The target is the putative HAD-hydrolase YfnB from Streptococcus cristatus.

Target sequence: MSYKFLLFDLDHTLLDFDTAEYIALTHFLEEQGVTEIQTYKDYYIPMNKGLWRDLEQGKISKPELVNTRFSRLFAHFGIEKDGAELAILYQQHIA

Starting antibody Fv, with VH and VL each numbered sequentially: VH: EVQLVESGGGLVKPGGSLKLSCAASGFDIGDALMSWVRQTPEKRLEWVAMIFRDSGRKYYPDSVKGRFTISRDNAKNTLYLQMSSLRSEDTAMYYCARLRFFEYIVYWGQGTLVTVSS VL: DIQMTQSPASQSASLGESVTITCLASQTILFDLAWYQQKPGKSPQLLIYAASNRRDGVPSRFSGSGSGTKFSFKISSLQAEDFVSYYCQQWWDKPLTFGGGTKLEIK

Here is the predicted structure of the unmutated complex.
Amino acid sequence: MSYKFLLFDLDHTLLDFDTAEYIALTHFLEEQGVTEIQTYKDYYIPMNKGLWRDLEQGKISKPELVNTRFSRLFAHFGIEKDGAELAILYQQHIA
Amino acid sequence: EVQLVESGGGLVKPGGSLKLSCAASGFDIGDALMSWVRQTPEKRLEWVAMIFRDSGRKYYPDSVKGRFTISRDNAKNTLYLQMSSLRSEDTAMYYCARLRFFEYIVYWGQGTLVTVSS
Amino acid sequence: DIQMTQSPASQSASLGESVTITCLASQTILFDLAWYQQKPGKSPQLLIYAASNRRDGVPSRFSGSGSGTKFSFKISSLQAEDFVSYYCQQWWDKPLTFGGGTKLEIK
């Protein structure tokens, strides 16, 4: 079950949501060859939360968000990757 | 328990107006992504309106844009659909719906029938 | 808009048989697809979300599969209450769109 939807549910306590997403994110980053996992997570978490807030405000579409959040992450660290391809790979870790 | 109860349907002539209501219970409507979905006599399901939690964003398909307005009153925990310039193809059962964020519909109301006929 | 092509529009089957319903999306929707059941005179009810996840309380004879553009919904060992209508729906992008529905009829 994907926990990505629960990031915008501020009125509910999420059992292990952040933990489950952190585990999936960690395995995904390891698969992509990242060694400085915590540094990537520290940038990704607030960036991703901001994207979901932008979606709620109509500033970004869901396809753009899902297909670019990882390419935005890697671009911040100077690495070009295909965001749509990364979206597919990440979903395999949270399934 | 989450419940959605629609009302305000009826018979209306083409070009007329009608306002549907959906009384919500078991959750705060201001915390949810709410929508209206209609089912035509041919049994096709069509999304017709969406309102975001921040109450500032509303979305409509081209088939109803400019004629339908979704709104809500958080104090009354009620969702509305104001319909104007009604056409015969707007004849349908209208369901109030709560989505799980920008995903699937978790709760449907029982529906209220709108018939647009001369 | 993302078009959802659901087939078949109707299907006859006997108790205890299995049936498969298909939805094709006009573009990739990853696995952002839900399946609903609608009994006569009632509103649709969610059975399956994210292509393959059963909602709590849905019997195990209902299953879903697929990703990208092609999705399948299967009912194994059909029971009398299963002879109703079924719809798929994509939630990848607005407008939200539904398949045309499948009416399942008992032989």
């Amino acid at each position: 079950m994907s926990y990505k939807f629960l990031l915008f549910d501020l009125d509910h306590t999420l059992l292990d949501f952040d933990t489950a997403e952190y585990i999936a994110l960690t395995h995904f980053l390891e698969e992509q060859g990242v060694t400085e996992i915590q540094t990537y997570k520290d940038y990704y978490i607030p960036m991703n939360k901001g994207l979901w807030r932008d979606l709620e405000q109509g500033k970004i579409s869901k396809p753009e968000l899902v297909n670019t959040r990882f390419s935005r992450l890697f671009a911040h660290f100077g690495i070009e990757k295909d965001g749509a391809e990364l979206a597919i790979l990440y979903q395999q870790h949270i399934a | 328990e989450v419940q959605l109860v629609e009302s305000g349907g009826g018979l209306v002539k083409p070009g007329g107006s009608l306002k549907l209501s959906c009384a919500a219970s078991g959750f705060d409507i201001g915390d949810a992504l709410m929508s209206w979905v209609r089912q035509t006599p041919e049994k096709r399901l069509e999304w017709v309106a969406m309102i975001f939690r921040d109450s500032g964003r509303k979305y409509y398909p081209d088939s109803v844009k400019g004629r339908f307005t979704i709104s809500r009153d958080n104090a009354k925990n009620t969702l509305y659909l104001q319909m104007s310039s009604l056409r015969s193809e707007d004849t349908a059962m209208y369901y109030c719906a709560r989505l799980r964020f920008f995903e699937y519909i978790v709760y449907w109301g029982q529906g209220t029938l709108v018939t647009v006929s001369s | 808009d993302i078009q959802m092509t659901q087939s078949p529009a109707s299907q006859s089957a006997s108790l205890g048989e299995s049936v498969t319903i298909t939805c094709l999306a006009s573009q990739t929707i990853l696995f952002d697809l839900a399946w609903y059941q609608q009994k006569p005179g009632k509103s649709p009810q969610l059975l399956i979300y994210a292509a393959s996840n059963r909602r709590d309380g849905v019997p195990s004879r209902f299953s879903g599969s697929g990703s990208g553009t092609k999705f399948s919904f299967k009912i194994s060992s059909l029971q009398a209450e299963d002879f109703v209508s079924y719809y798929c729906q994509q939630w990848w992008d607005k407008p939200l769109t539904f398949g045309g529905g499948t009416k399942l009829e008992i032989k």

All structures and binding outcomes here are computed, with outcomes judged from modelled interfaces rather than measured.

Q: How does the starting design, our first baseline, respond to VH p.Arg57Ser with VL p.Trp92Met?

A: The mutant underperforms in silico. In the baseline, VH Arg57 in CDR-H2 lies against target Gln57 and hydrogen-bonds to its backbone, while VL Trp92 in CDR-L3 covers target Pro63, Val66 and Asn67. Shorter reach and a lost ring could both matter, but the mutant cannot be placed reliably.

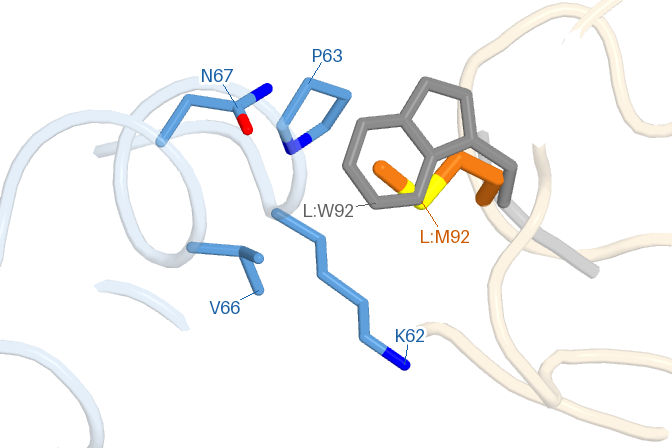
VL p.Trp92Met near target Pro63, Val66 and Asn67, with the old side chain gray, the new one orange and target residues blue. Dashes in these pictures mark polar contacts in a single prediction; a bond that most other predictions lack is treated as absent in the text.

Q: What happens when CDR-H3 takes VH p.Arg100Tyr, p.Phe101His and p.Phe102Ile?

A: Predicted binding is worse. VH Arg100 only grazes target Leu6, but VH Phe101 meets target Phe8 and Trp52, and VH Phe102 rests on target Leu55 and Glu56. Two hydrophobic contacts change at once, and the resulting pose is too uncertain to show which matters.

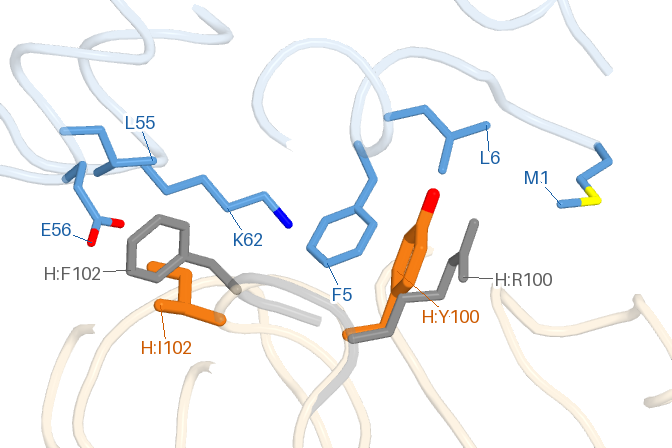
VH p.Arg100Tyr and p.Phe102Ile, laid onto the baseline pose, near target Leu6, Leu55 and Glu56.

Q: What about VH p.Asp54Ser with p.Phe102Gly?

A: This pair is expected to reduce affinity. VH Asp54 in CDR-H2 merely brushes target Glu56 and Gln57, whereas glycine at VH 102 removes the whole side chain facing target Leu55 and Glu56. The missing ring is a plausible cause, though no dependable pose confirms it.

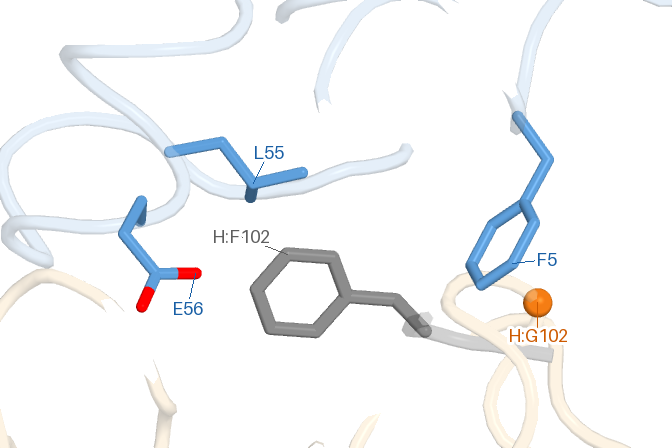
VH p.Phe102Gly, laid onto the baseline pose, near target Leu55 and Glu56.

Q: How does VH p.Phe101Gly fare alongside VL p.Leu30Tyr and p.Asp93Ile?

A: By the model, the mutant is less likely to bind. Glycine gives up the ring that meets target Phe8 and Trp52. VL Leu30 in CDR-L1, which skims target Val66 and Ile88, grows bulkier, and VL Asp93 loses its charge beside target Pro63. The new contacts are unresolved.

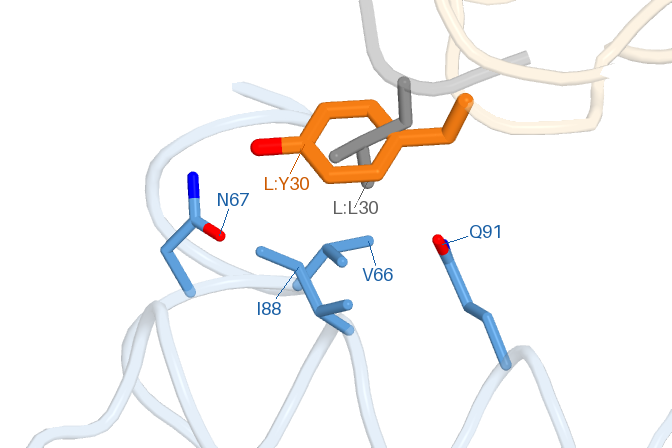
VL p.Leu30Tyr near target Val66, Ile88 and Gln91.

Q: What do VH p.Phe52His and p.Phe101Glu do?

A: They make the design inferior by the score. VH Phe52 in CDR-H2 leans on target Glu56, and histidine offers a more polar ring there. Glutamate at VH 101 may be costly to bury near target Phe8 and Trp52, although the model finds no trustworthy arrangement.

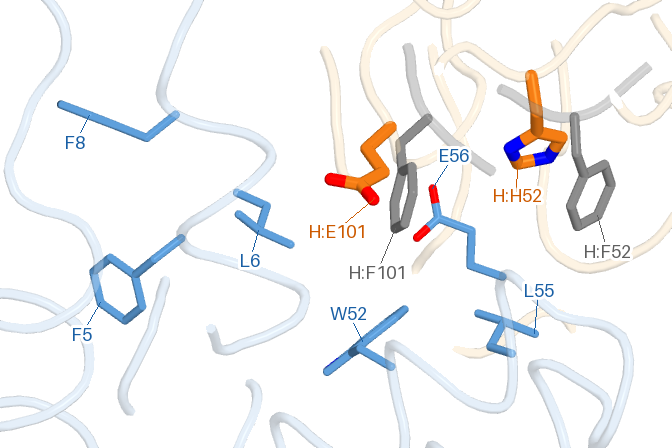
VH p.Phe101Glu and p.Phe52His near target Phe8, Trp52 and Glu56.

Q: What comes of VH p.Gly30Ser with p.Arg57Tyr?

A: The mutant outperforms in silico and becomes the baseline. The pose shifts, and VH Tyr57 trades arginine's backbone hydrogen bond for contact across target Gln57 and Gly58. A flat ring may suit the backbone that glycine leaves exposed. VH 30 in CDR-H1 has no lasting target contact either way, but an indirect contribution remains possible.

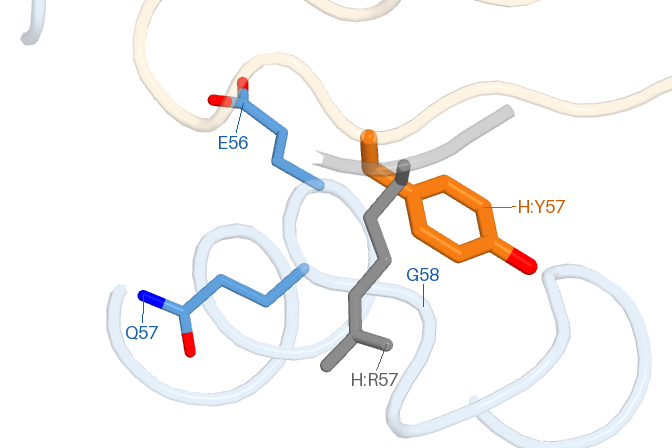
VH p.Arg57Tyr near target Gln57 and Gly58.

Q: How does this baseline take VH p.Arg53Tyr and p.Glu103His?

A: It is predicted to bind far worse, with no reliable pose. VH Arg53 forms a salt bridge with target Glu56 that neutral tyrosine cannot reproduce. VH Glu103 has only glancing contact with target Ser2 and Lys4, so the salt bridge is the likelier loss, though it is not tested alone.

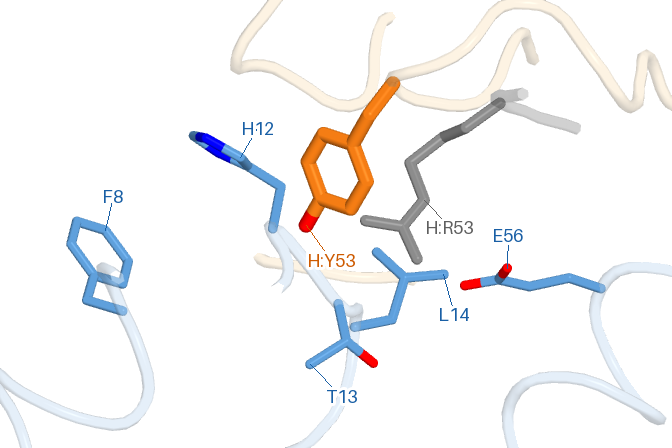
VH p.Arg53Tyr near target Leu14 and Glu56.

Q: What is the effect of VH p.Asp31Phe and p.Phe52Lys with VL p.Asp93Met?

A: A large drop in affinity is expected. VH Asp31 has no persistent partner in this baseline, VH Phe52 contacts target Glu56, and VL Asp93 contacts target Pro63. Lysine might seem a natural match for glutamate, but the mutant's placement is uncertain and the contacts leave the drop unexplained.

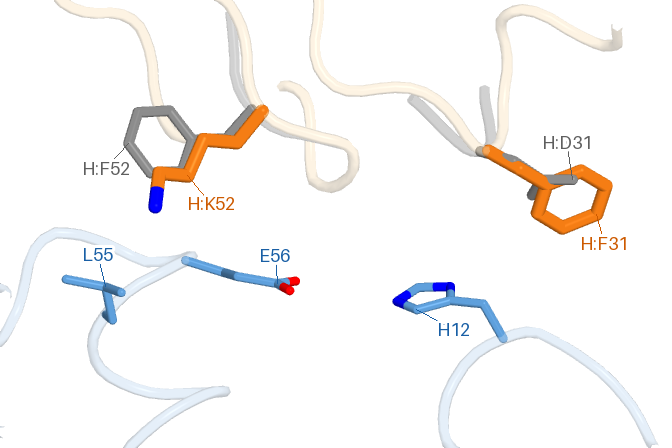
VH p.Phe52Lys and p.Asp31Phe, laid onto the baseline pose, near target His12 and Glu56.

Q: Where do VH p.Asp54Leu and VL p.Asp93Asn lead?

A: The mutant underperforms in silico. VH Leu54 reaches target Glu56, where aspartate has no stable contact, and VL Asn93 stays against target Pro63. However, the pose moves and VH Tyr57 loses target Gln57, which may outweigh the new contact.

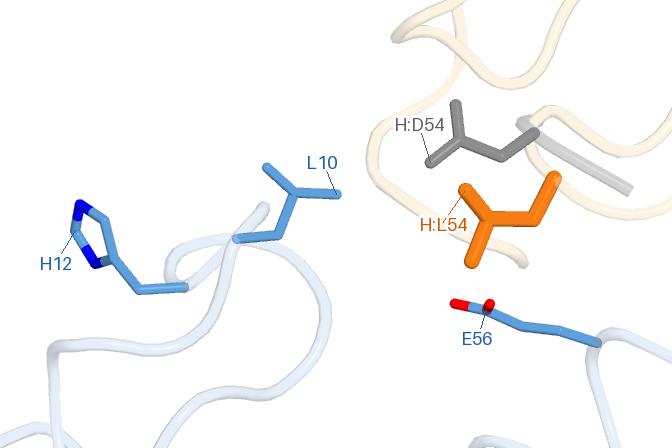
VH p.Asp54Leu near target His12 and Glu56.

Q: What if CDR-H3 carries VH p.Arg100Tyr, p.Phe101Asn and p.Glu103Ser?

A: Predicted binding is about the same, so the baseline stays. In a shifted pose, VH Tyr100 finds target Leu14 and Phe17, while VH 101 loses target Trp52 and VH 103 loses its faint contacts. VH Phe102 exchanges target Glu56 for Lys62, and VH Arg53 settles against target Glu56. Gains and losses seem to cancel.

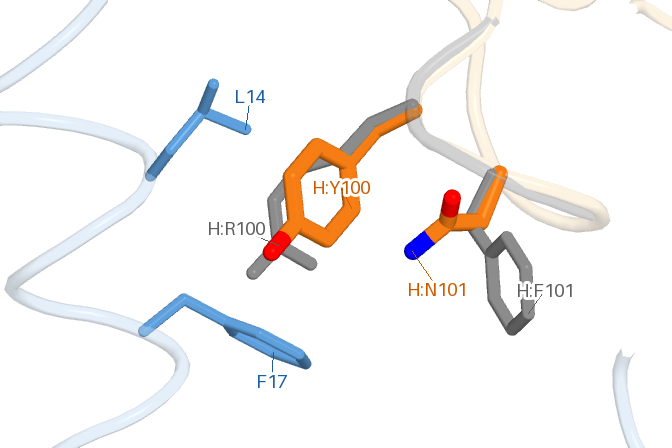
VH p.Arg100Tyr and p.Phe101Asn near target Leu14 and Phe17, with the old binder laid onto the new pose.

Q: And VH p.Arg100Tyr paired with VL p.Arg55Gly?

A: This mutant is superior by the score, and both mutations carry forward. Neither position, in CDR-H3 and CDR-L2 respectively, holds a consistent target contact before or after. Two positive charges disappear, but the contacts do not explain the gain.

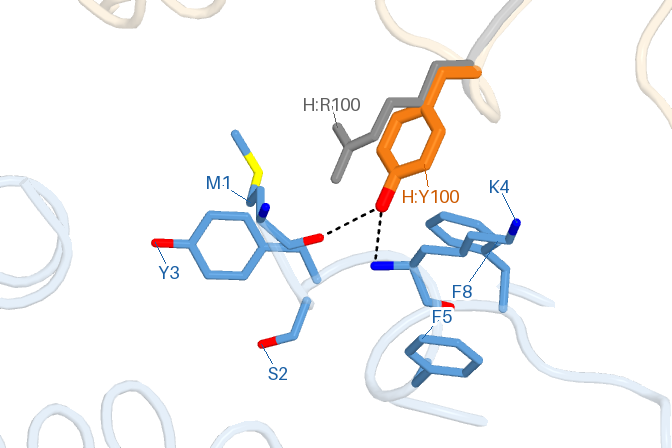
VH p.Arg100Tyr with target residues Met1 to Phe5 and Phe8.

Q: How do VH p.Tyr57Trp and the framework mutation VL p.Tyr49Ile compare?

A: The model rates them less likely to bind than the baseline. VH Trp57 spans target Gln57 and Gly58, where tyrosine now meets only Gly58. VL Ile49 gains target Phe5, and the shifted pose lets VH Glu103 form a salt bridge with target Lys62. These additions do not account for the decline, a reminder that more contact need not mean a better design.

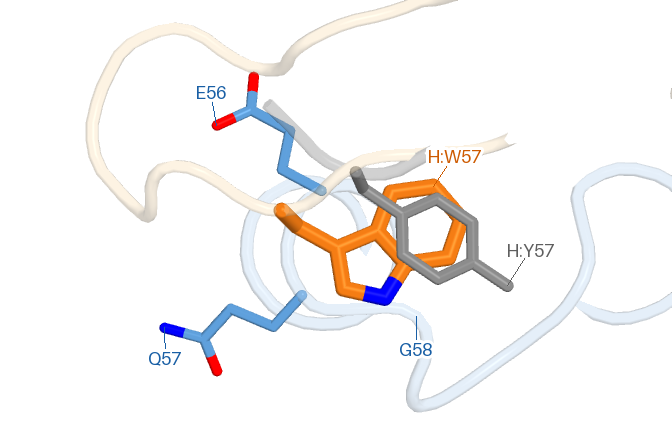
VH p.Tyr57Trp near target Gln57 and Gly58.

Q: What follows from VH p.Leu99Glu and p.Phe101Asn with VL p.Trp91Phe?

A: The trio is expected to enhance affinity and joins the baseline. VH Asn101 gives up target Phe8 and Trp52, instead hydrogen-bonding to target Ser2 and touching Leu7, so this position can evidently manage without a ring. VL Phe91 keeps the backbone hydrogen bond to target Lys62, and VH 99 remains without a regular partner. No single mutation can take the credit.

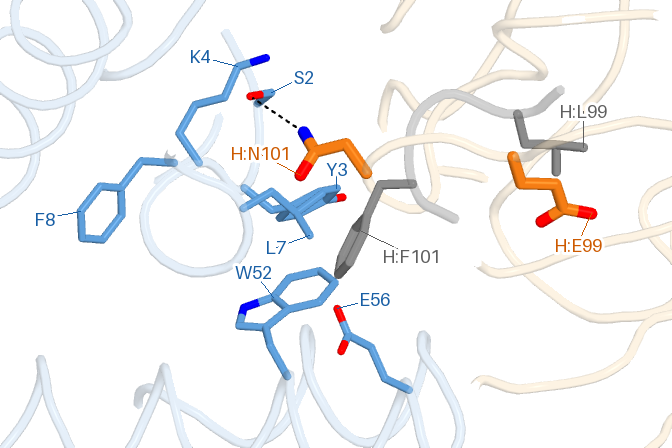
VH p.Phe101Asn and p.Leu99Glu with target Ser2, Leu7, Phe8 and Trp52.

Q: What does VH p.Phe52Ser do together with VL p.Ser52Glu?

A: The mutant is predicted to bind better and takes over as the baseline. VH Ser52 still touches target Glu56, while VH Arg53 gains a backbone hydrogen bond with that residue and VH Asp54 gains a hydrogen bond to target Gln57. Small serine may let CDR-H2 nestle closer than phenylalanine, histidine or lysine would. VL 52 loses a marginal contact with target Met1, and its share in the gain is unknown.

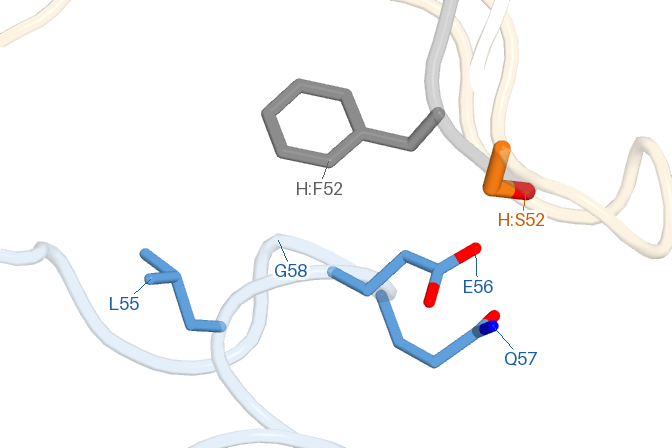
VH p.Phe52Ser near target Glu56 and Gln57.

Q: How does VH p.Phe102Tyr with VL p.Asp93Ile turn out?

A: It underperforms by a wide margin in silico. VH Tyr102 hydrogen-bonds to target Glu56 and reaches Leu14, but loses phenylalanine's contacts with target Trp52 and Leu55 and its backbone hydrogen bond to Lys62. The added hydroxyl may pull the ring from its hydrophobic seat. VL Ile93 still meets target Pro63. The pose shifts, adding contacts to target Glu56 and Lys62 elsewhere but breaking the bond between VH Asp54 and target Gln57.

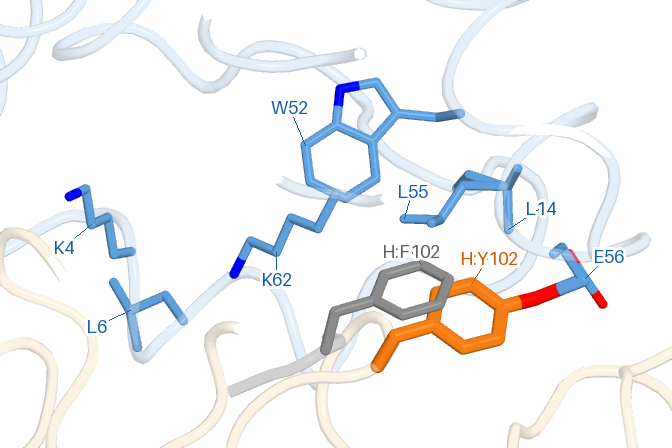
VH p.Phe102Tyr near target Trp52, Leu55, Glu56 and Lys62.

The best design overall is the baseline reached with the serine at VH 52. It carries VH p.Gly30Ser, p.Phe52Ser, p.Arg57Tyr, p.Leu99Glu, p.Arg100Tyr and p.Phe101Asn, plus VL p.Ser52Glu, p.Arg55Gly and p.Trp91Phe. It is predicted to bind far better than the start, through a confidently modelled interface.

Final sequence: VH: EVQLVESGGGLVKPGGSLKLSCAASGFDISDALMSWVRQTPEKRLEWVAMISRDSGYKYYPDSVKGRFTISRDNAKNTLYLQMSSLRSEDTAMYYCAREYNFEYIVYWGQGTLVTVSS VL: DIQMTQSPASQSASLGESVTITCLASQTILFDLAWYQQKPGKSPQLLIYAAENRGDGVPSRFSGSGSGTKFSFKISSLQAEDFVSYYCQQFWDKPLTFGGGTKLEIK

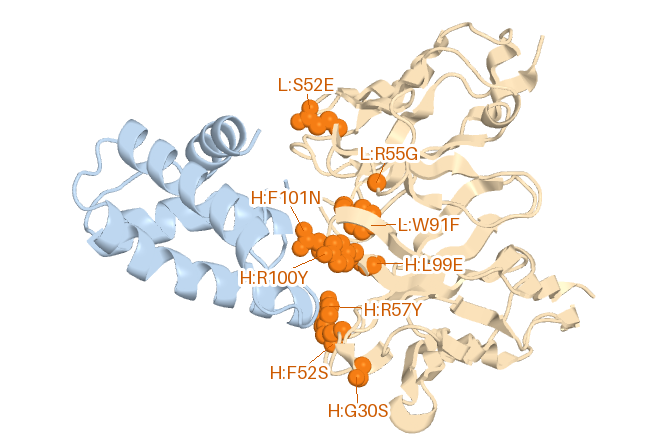
The final complex, with the target pale blue, the binder pale orange and side chains that differ from the start as orange spheres.

The predictions favor a binder that grips target Trp52 through Pro63. At target Glu56, Gln57 and Gly58, they favor a small residue at VH 52, positive arginine at VH 53, hydrogen-bonding aspartate at VH 54 and a tyrosine ring at VH 57. Phenylalanine at VH 102 supplies the hydrophobic contact with target Trp52 and Leu55, while VH 101 accommodates a polar asparagine, which ends up against target Leu6.

Target Lys62 takes a salt bridge from VL Asp32 and a backbone hydrogen bond from VL Phe91. VL Trp92 covers target Pro63 and Val66, with VL Asp93 alongside. Around the edges, VL Leu30 and Phe31 meet target Gln91, VL Phe31 and Asp32 meet target Tyr3, VH Arg98 pairs with target Asp11, and VH Glu103 bonds to target Ser2.

The predictions discourage replacing VH Arg53, VH Asp54, VH Phe102, VL Trp92 or VL Asp93, although each is only changed in combination. Above all, they caution against adding contacts at the expense of the fit around target Trp52 to Gly58.